Scientist: The target is a HicA-like toxin: MARVKKFDLVELDKDGWFSAKVSGKFRGLVEKTGRSNYTLHLGKRDVTNFKTKKALETWLTEKWA

The starting minibinder is: MEEVLKALKKYPAEAAGFYISLIIIRQIIKRLGGEESEEAKEIKRALKRIILYFIRYFARHSDVPLEIMELAVELLEELREQEEQQ

Predicted complex (target, then binder):
Amino acid sequence: MARVKKFDLVELDKDGWFSAKVSGKFRGLVEKTGRSNYTLHLGKRDVTNFKTKKALETWLTEKWA
Amino acid sequence: MEEVLKALKKYPAEAAGFYISLIIIRQIIKRLGGEESEEAKEIKRALKRIILYFIRYFARHSDVPLEIMELAVELLEELREQEEQQ
């Protein structure tokens, strides 16, 4: 049986901030900074940008597989 | 107290200040957890706004480690869960 990886963006406010969770665990903060941009904050100014929610999901779930 | 002293040695001053503020907020939430007065509800709403401001500010403008952001998010989520149950 393959392990299920659950990616969640939980809204923190109406201004486009989210908590990103993988399998229920907090893994970063996400800011939607444009129509085609999600900024992932990993702490200590470690920032990665993605054009789509799917790209963010794929990257983060692979990192925490 | 020991937790505060360790934070002051472990983190840069700004990150330590953020963490200590969150510890204080956590204690306030614990004291308000069973209260349903309008004053308690108003304090909880103010704390949610303060935590959100901290999250946005420190994520953009500071060298704050992710574990401190996690605490902030956990406290915000706890306040929202309490509001939904009332």
């Amino acid at each position: 049986m393959a392990r299920v990886k659950k990616f969640d963006l939980v809204e923190l406010d109406k201004d486009g901030w989210f908590s990103a969770k993988v399998s229920g665990k907090f893994r970063g903060l996400v800011e939607k900074t444009g129509r085609s941009n999600y900024t992932l904050h990993l702490g200590k100014r470690d920032v990665t940008n993605f054009k789509t929610k799917k790209a963010l999901e794929t990257w983060l779930t692979e990192k925490w597989a | 107290m020991e937790e505060v002293l360790k934070a002051l040695k472990k983190y840069p001053a700004e990150a330590a200040g953020f963490y200590i503020s969150l510890i204080i907020i956590r204690q306030i939430i614990k004291r308000l957890g069973g209260e349903e007065s309008e004053e308690a509800k108003e304090i909880k709403r103010a704390l949610k706004r303060i935590i959100l401001y901290f999250i946005r500010y420190f994520a953009r403008h500071s060298d704050v480690p992710l574990e401190i952001m996690e605490l902030a998010v956990e406290l915000l989520e706890e306040l929202r869960e309490q509001e939904e149950q009332q």

Every structure, gain and loss discussed here is computed rather than measured.

Binder Glu2 has no lasting target contact, while Val64, in a binder loop, hydrogen-bonds backbone to backbone with target Lys44. Is predicted binding preserved, improved or reduced following Glu2Arg+Val64Leu?

Colleague: Reduced, so the start remains the working design. Leucine keeps the backbone bond, but binder Leu66 loses target Gly28 and Gly43. The larger side chain may shift the loop.

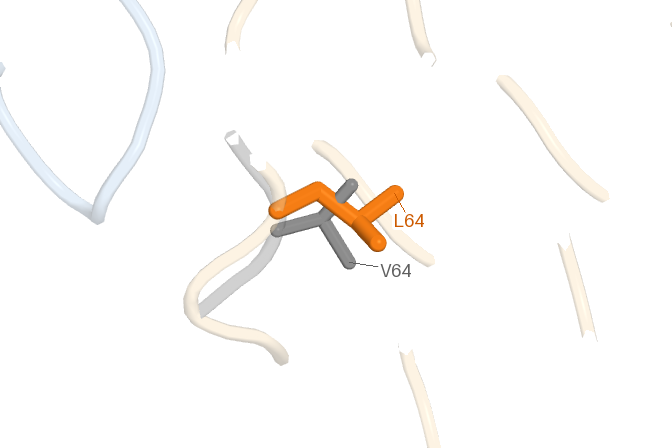
Val64Leu, with the old side chain gray and the new one orange; target residues, blue in close-ups, are too distant to appear here. In every panel, a dashed line is a polar contact in that particular model; some don't hold up in repeat predictions, and the text doesn't count them.

Scientist: Binder Arg56 forms salt bridges with target Asp13 and Asp15, Leu66 lies against target Phe26, Gly28, Leu42 and Gly43, and Arg80 bonds to the target backbone at Glu11 and Leu12. How does Arg56Ala+Leu66Tyr+Arg80Leu affect the computed favourability of binding?

Colleague: It goes down. The arginines' polar links disappear, and tyrosine reaches only target Phe26. Any of these losses could contribute.

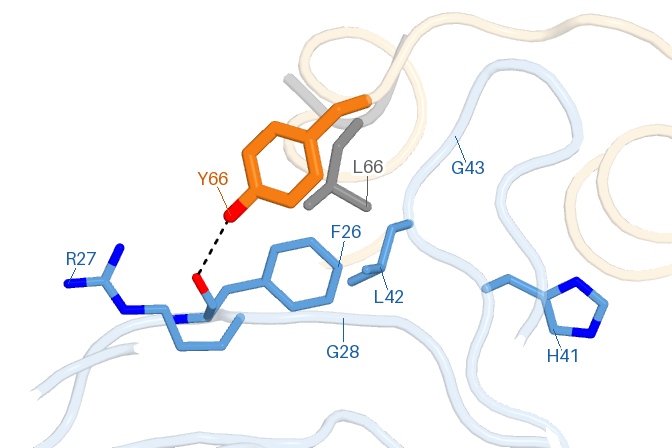
Leu66Tyr with target Phe26, Gly28, Leu42 and Gly43.

Scientist: Binder Leu52 touches target Leu12 and Asp13, while His61 and Val64 make backbone bonds to target Arg45 and Lys44. Is Leu52Asn+His61Glu+Val64Tyr a predicted upgrade?

Colleague: No, a downgrade. Tyrosine adds target Gly43, but asparagine only grazes leucine's partners and glutamate loses the Arg45 bond. Binder Arg56 also releases target Asp13, suggesting a looser third helix.

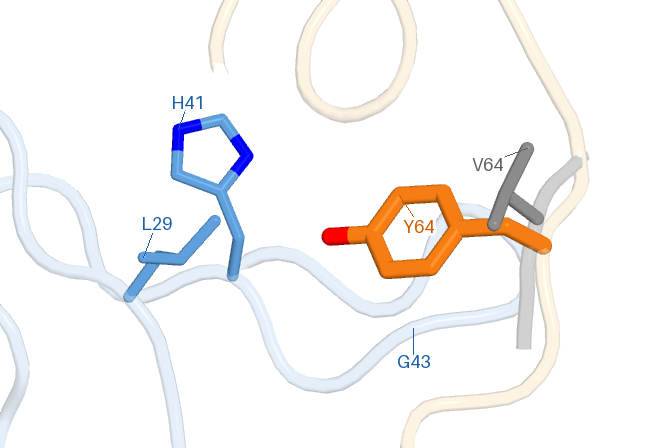
Val64Tyr with target Leu29, His41 and Gly43.

Scientist: Binder Arg60 rests on target Trp17 and pairs with Glu31. Changing it along with that same leucine and valine gives Leu52Glu+Arg60Phe+Val64Ser. Is modelled binding gained or reduced?

Colleague: Greatly reduced. Phenylalanine meets target Trp17 and His41 but forfeits the salt bridge, and serine loses the loop's backbone bond. The new glutamate sits near target Asp13, probably repelling it.

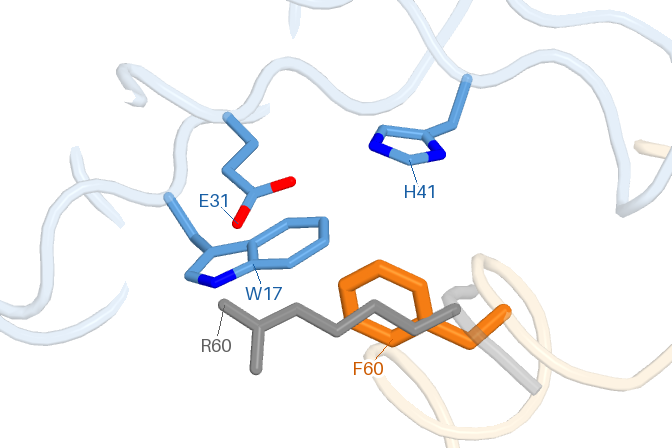
Arg60Phe with target Trp17, Glu31 and His41.

Scientist: Binder Ala59 nestles against target Trp17 and His41, beside Arg60's salt bridge, and binder Val73 touches target Leu12 and Phe26. Is predicted complex formation favoured or disfavoured by Ala59Asn+Arg60Phe+Val73Phe?

Colleague: Strongly disfavoured. The binder cannot be placed reliably, so there are no contacts to interpret. Crowding by the larger side chains is only a guess.

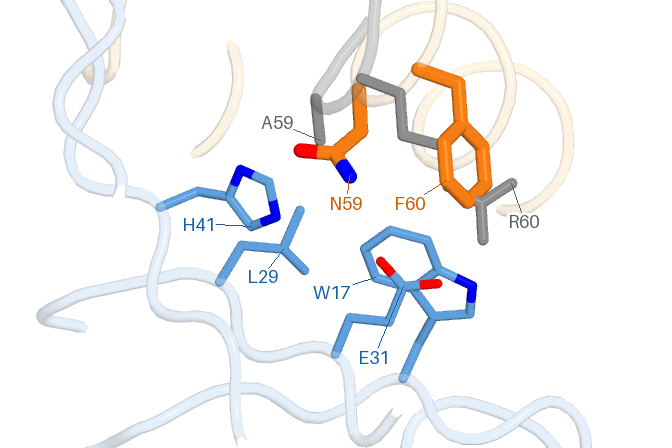
Ala59Asn+Arg60Phe with target Trp17, Leu29, Glu31 and His41.

Scientist: Glu35Asp+Val73Ala changes a loop residue outside the interface and trims the valine facing target Leu12 and Phe26. Is expected binding preserved, improved or reduced?

Colleague: Reduced. Alanine keeps valine's partners and binder Glu77 gains target Val10 and Leu12, but binder Ala59 and Arg60 leave target Trp17. That distant loss may matter, though neither substitution is isolated.

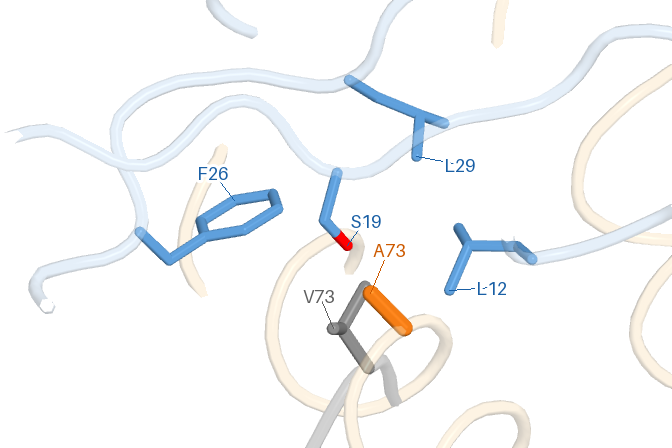
Val73Ala with target Leu12, Ser19 and Phe26.

Scientist: Binder Arg56 pairs with the target aspartates, and binder Asp63 leans on target Lys44. What does Arg56Asn+Asp63Thr do to the computed favourability of binding?

Colleague: It goes down. Asparagine retains target Trp17 but loses the salt bridges, and threonine only skims the target. A short, neutral side chain probably serves that acidic patch poorly.

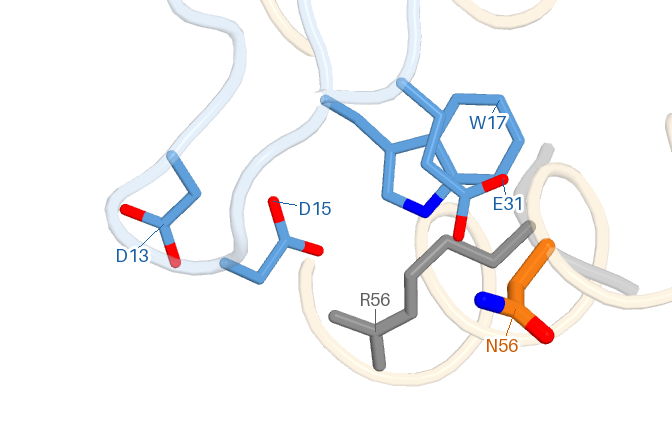
Arg56Asn with target Asp13, Asp15 and Trp17.

Scientist: Binder Met69, in the fourth helix, covers target Phe26 and Leu29, while Val64 and Arg80 bond to the target's backbone. Is Val64Gln+Met69Trp+Arg80Thr an upgrade in the predictions?

Colleague: No, a downgrade. Tryptophan adds target His41 and Gly43, but binder Leu66 loses target Gly28 and Gly43, and threonine makes no lasting contact. The large ring may partly displace its neighbour.

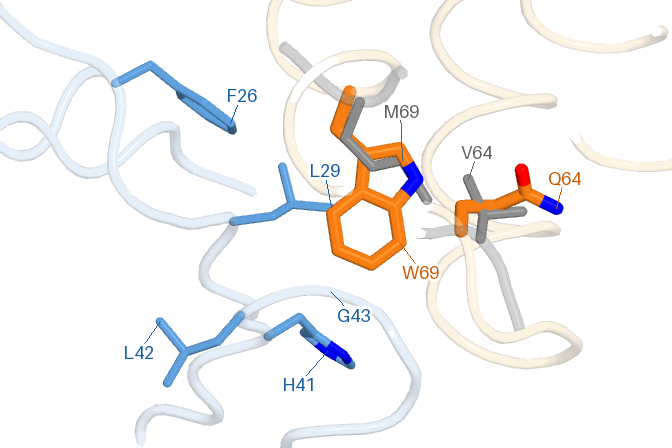
Met69Trp+Val64Gln with target Phe26, Leu29, His41 and Gly43.

Scientist: Asp63Glu+Val64Ser+Met69Lys changes that methionine and the loop residues touching target Lys44. Is predicted binding gained or reduced?

Colleague: Reduced. Glutamate moves to target Arg45 and serine keeps the backbone bond. Lysine retains target Leu29 but loses Phe26, and its charge plausibly suits this greasy surface less well.

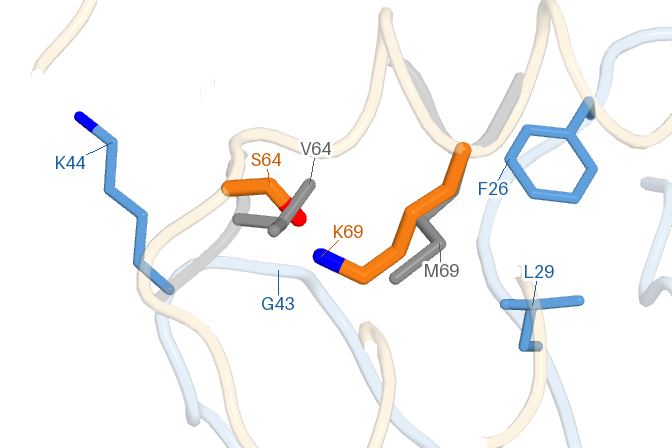
Met69Lys+Val64Ser with target Phe26, Leu29 and Lys44.

Scientist: Binder Leu66 spans the target strands carrying Phe26 and Leu42, and Arg80 holds target Glu11 and Leu12. Does Leu66Pro+Arg80Asn favour or disfavour the modelled complex?

Colleague: It strongly disfavours it. Both replacements hardly reach the target, and the loop's bond to target Lys44 disappears. Proline lacks leucine's reach and may also constrain the adjoining loop.

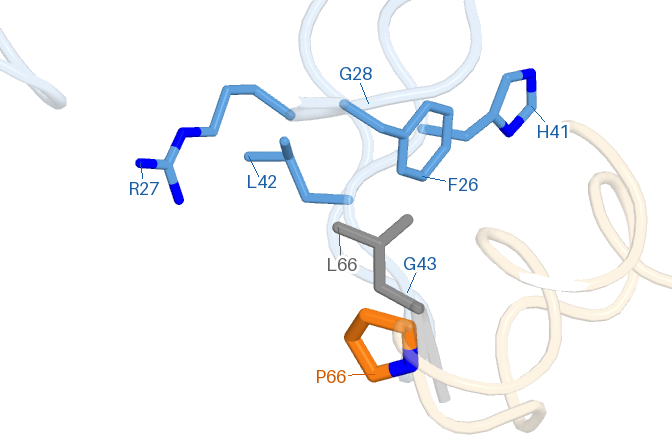
Leu66Pro with target Phe26, Gly28, Leu42 and Gly43.

Scientist: Binder Gly34 sits in a loop with no lasting target contact, and Val64 meets target Lys44 through its backbone. Is predicted binding preserved, improved or reduced following Gly34Glu+Val64Ala?

Colleague: Improved, and this becomes the working design. Alanine keeps the backbone bond, glutamate stays outside the interface, and binder Val73 gains target Ser19. A small side chain may let the loop settle, but the contacts explain little and neither substitution can take sole credit.

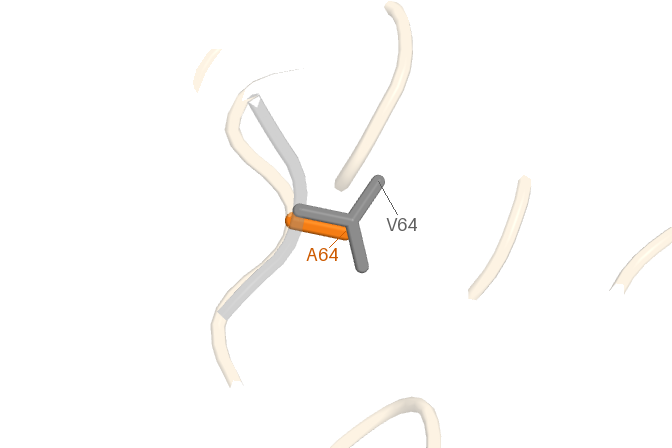
Val64Ala, with no target residue near enough to draw.

Scientist: Binder Ala64 now holds that backbone bond, and Leu66 touches target Phe26, Arg27, Gly28, Leu42 and Gly43. How does Ala64Leu+Leu66Phe affect the computed favourability of binding?

Colleague: It drops sharply. The bond survives, but phenylalanine touches only target Phe26 and Arg27. The flat ring seems unable to fit across both strands as branched leucine does.

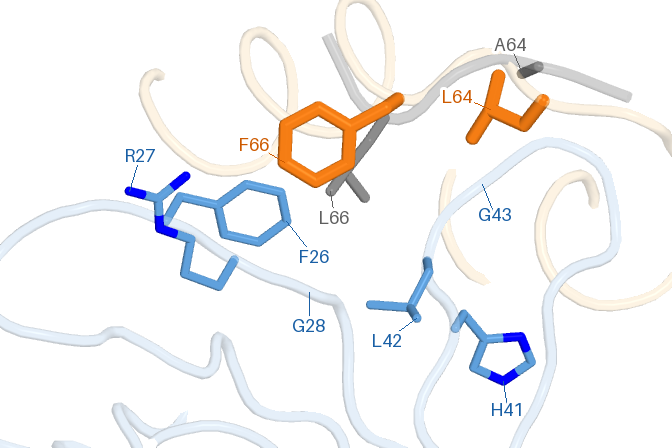
Leu66Phe+Ala64Leu with target Phe26, Arg27, Leu42 and Gly43.

Scientist: Binder Ser62 brushes target Arg45, Ala64 bonds to target Lys44, and binder Glu74 has no regular partner. Is Ser62Gly+Ala64Leu+Glu74Ser a predicted upgrade?

Colleague: No, a large downgrade. Glycine adds a backbone bond to target Arg45, yet binder Leu66, Met69 and Leu76 lose target Gly28, Leu29 and Leu12, respectively. The fourth helix may sit less snugly.

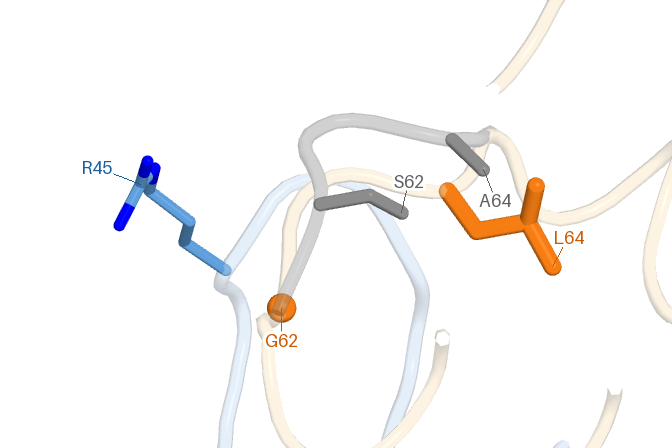
Ala64Leu+Ser62Gly with target Arg45.

Scientist: Binder Ala59 touches target Trp17 and makes a backbone bond to His41, while binder Leu66 bridges the strands. Is modelled binding gained or reduced with Ala59Val+Leu66Phe?

Colleague: Greatly reduced. Valine keeps the packing but loses the hydrogen bond, perhaps by holding the helix farther away. Phenylalanine again misses target Gly28, Leu42 and Gly43.

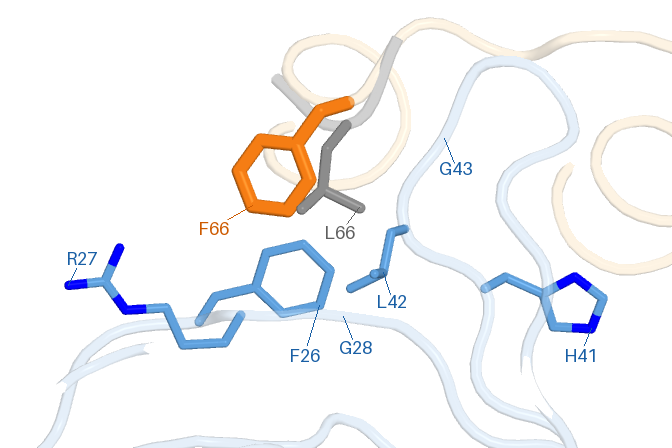
Leu66Phe with target Phe26, Gly28, Leu42 and Gly43.

Scientist: Ser62Gly+Ala64Leu+Leu66Phe changes that bridging leucine and the loop beside target Lys44 and Arg45. Is predicted complex formation favoured or disfavoured?

Colleague: Strongly disfavoured. The Lys44 bond persists, glycine only grazes the target, and phenylalanine has the same narrow footprint. The repetition suggests a poor aromatic fit, although that substitution never appears alone.

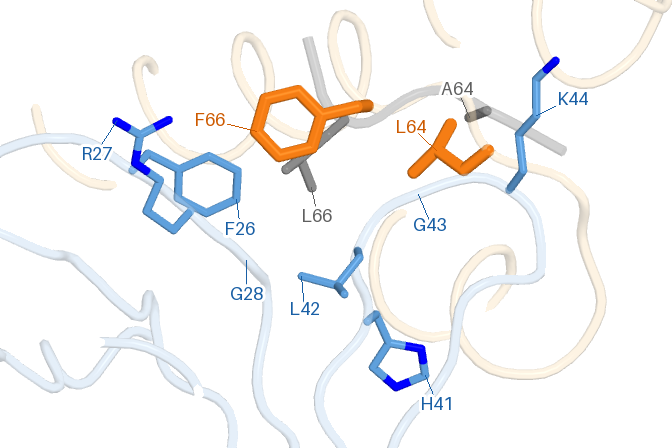
Leu66Phe+Ala64Leu with target Phe26, Arg27, Leu42 and Lys44.

Scientist: In the working design, binder His61 and Ser62 lightly touch target Arg45, and Arg80 bonds to target Glu11's backbone. Is expected binding preserved, improved or reduced following His61Tyr+Ser62Asp+Arg80Leu?

Colleague: Reduced. Tyrosine remains marginal, aspartate has no lasting partner, and leucine trades the hydrogen bond for contact with target Leu12. Binder Met69 also leaves target Phe26 and Leu29, probably adding to the cost.

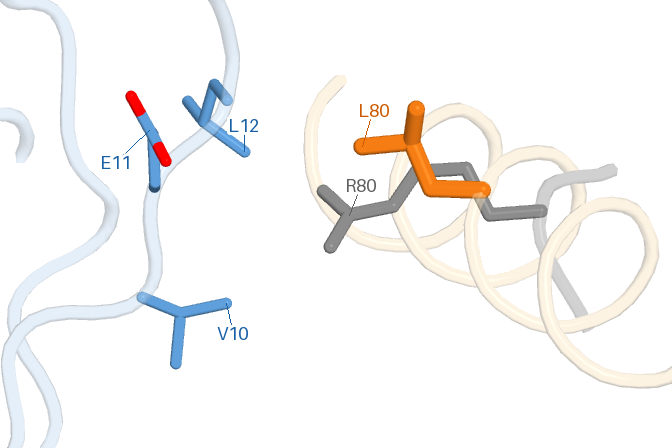
Arg80Leu with target Val10, Glu11 and Leu12.

Scientist: Binder Phe58 and Glu67 lack lasting target contacts, while Val73 touches target Ser19 and Phe26. How does Phe58Leu+Glu67Asp+Val73Ala affect the computed favourability of binding?

Colleague: It goes up, and all three enter the working design. Alanine meets target Leu12 and Phe26, while binder Ile55, Met69 and Glu77 gain target Trp17, Gly43 and Val10, respectively. The helices may settle differently. Val73Ala also appears in an earlier losing design, so its value may depend on its companions.

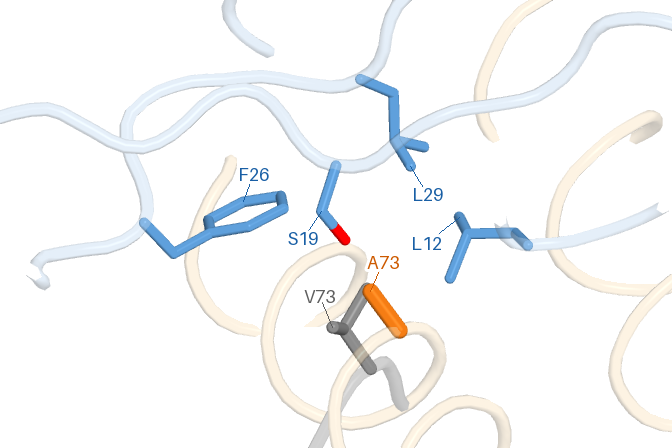
Val73Ala with target Leu12, Ser19, Phe26 and Leu29.

Scientist: Binder Arg56 now pairs with target Asp13, Asp63 rests against target Arg45, and Leu76 against target Leu12. Is Arg56Ser+Asp63Pro+Leu76Lys a predicted upgrade?

Colleague: No, a large downgrade. Proline keeps its contact and lysine adds a bond to target Leu12's backbone, but serine loses the salt bridge and binder Arg60 leaves target Trp17. Those losses probably outweigh the new bond.

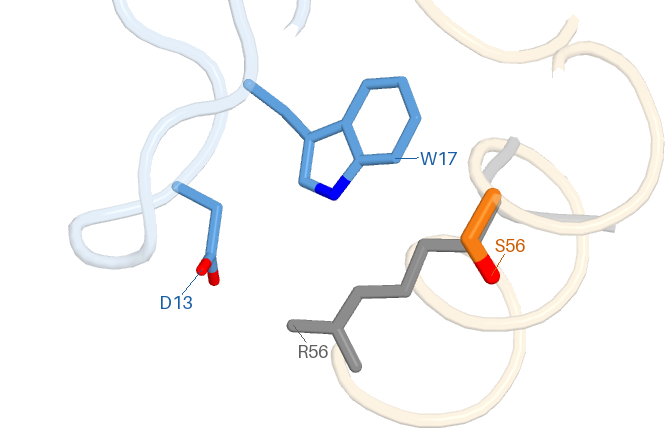
Arg56Ser with target Asp13 and Trp17.

Scientist: Asp63Glu+Ala64Lys lengthens the loop residues that meet target Arg45 and Lys44. Is modelled binding gained or reduced?

Colleague: Greatly reduced. Lysine adds contacts with target Gly43 and Lys44, but glutamate disengages, and binder Arg60, His61 and Pro65 lose target Trp17, Arg45 and Lys44, respectively. Extra bulk, or positive charge beside a basic target loop, may be responsible.

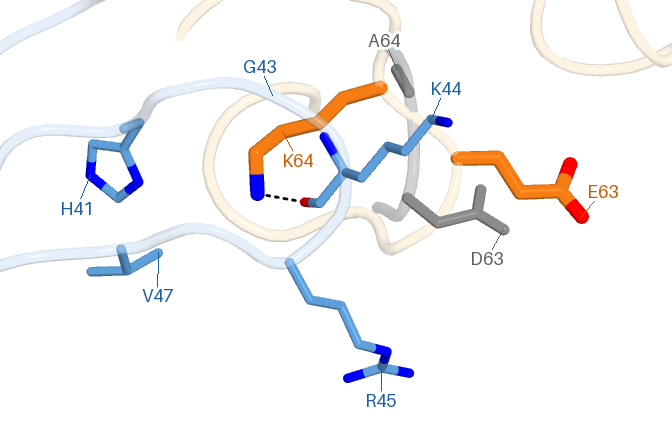
Ala64Lys+Asp63Glu with target Gly43, Lys44 and Arg45.

Scientist: Which design is best overall?

Colleague: The one carrying Gly34Glu+Phe58Leu+Val64Ala+Glu67Asp+Val73Ala, predicted to bind far better than the start: MEEVLKALKKYPAEAAGFYISLIIIRQIIKRLGEEESEEAKEIKRALKRIILYFIRYLARHSDAPLDIMELAAELLEELREQEEQQ

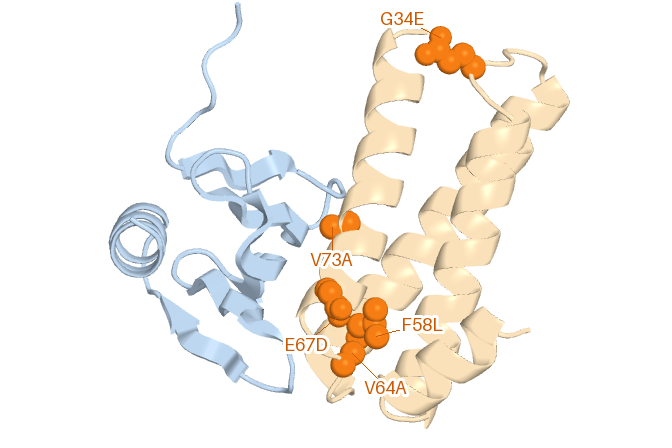
The final complex, with the target pale blue, the binder pale orange and side chains that differ from the start as orange spheres.

Scientist: What does this target want from a binder?

Colleague: The substitutions come in groups, so individual preferences are inferred. The predictions favour a nonpolar centre, with binder Leu66 spanning target Phe26 and Leu42, and binder Ile55 and Met69 covering target Leu29. Around it, they favour long, positive arginines at binder positions 56, 60 and 80, reaching target Asp13, Glu31 and Glu11, respectively.

They also favour alanine at binder positions 59 and 64, where backbone bonds hold target His41 and Lys44, and accept it at 73 in the final combination. They argue against rings at binder position 66, bulk at 59 or 64, lysine at 69, negative charge at 52 beside target Asp13, and replacing those arginines. A new contact seldom helps when the established ones around it are lost.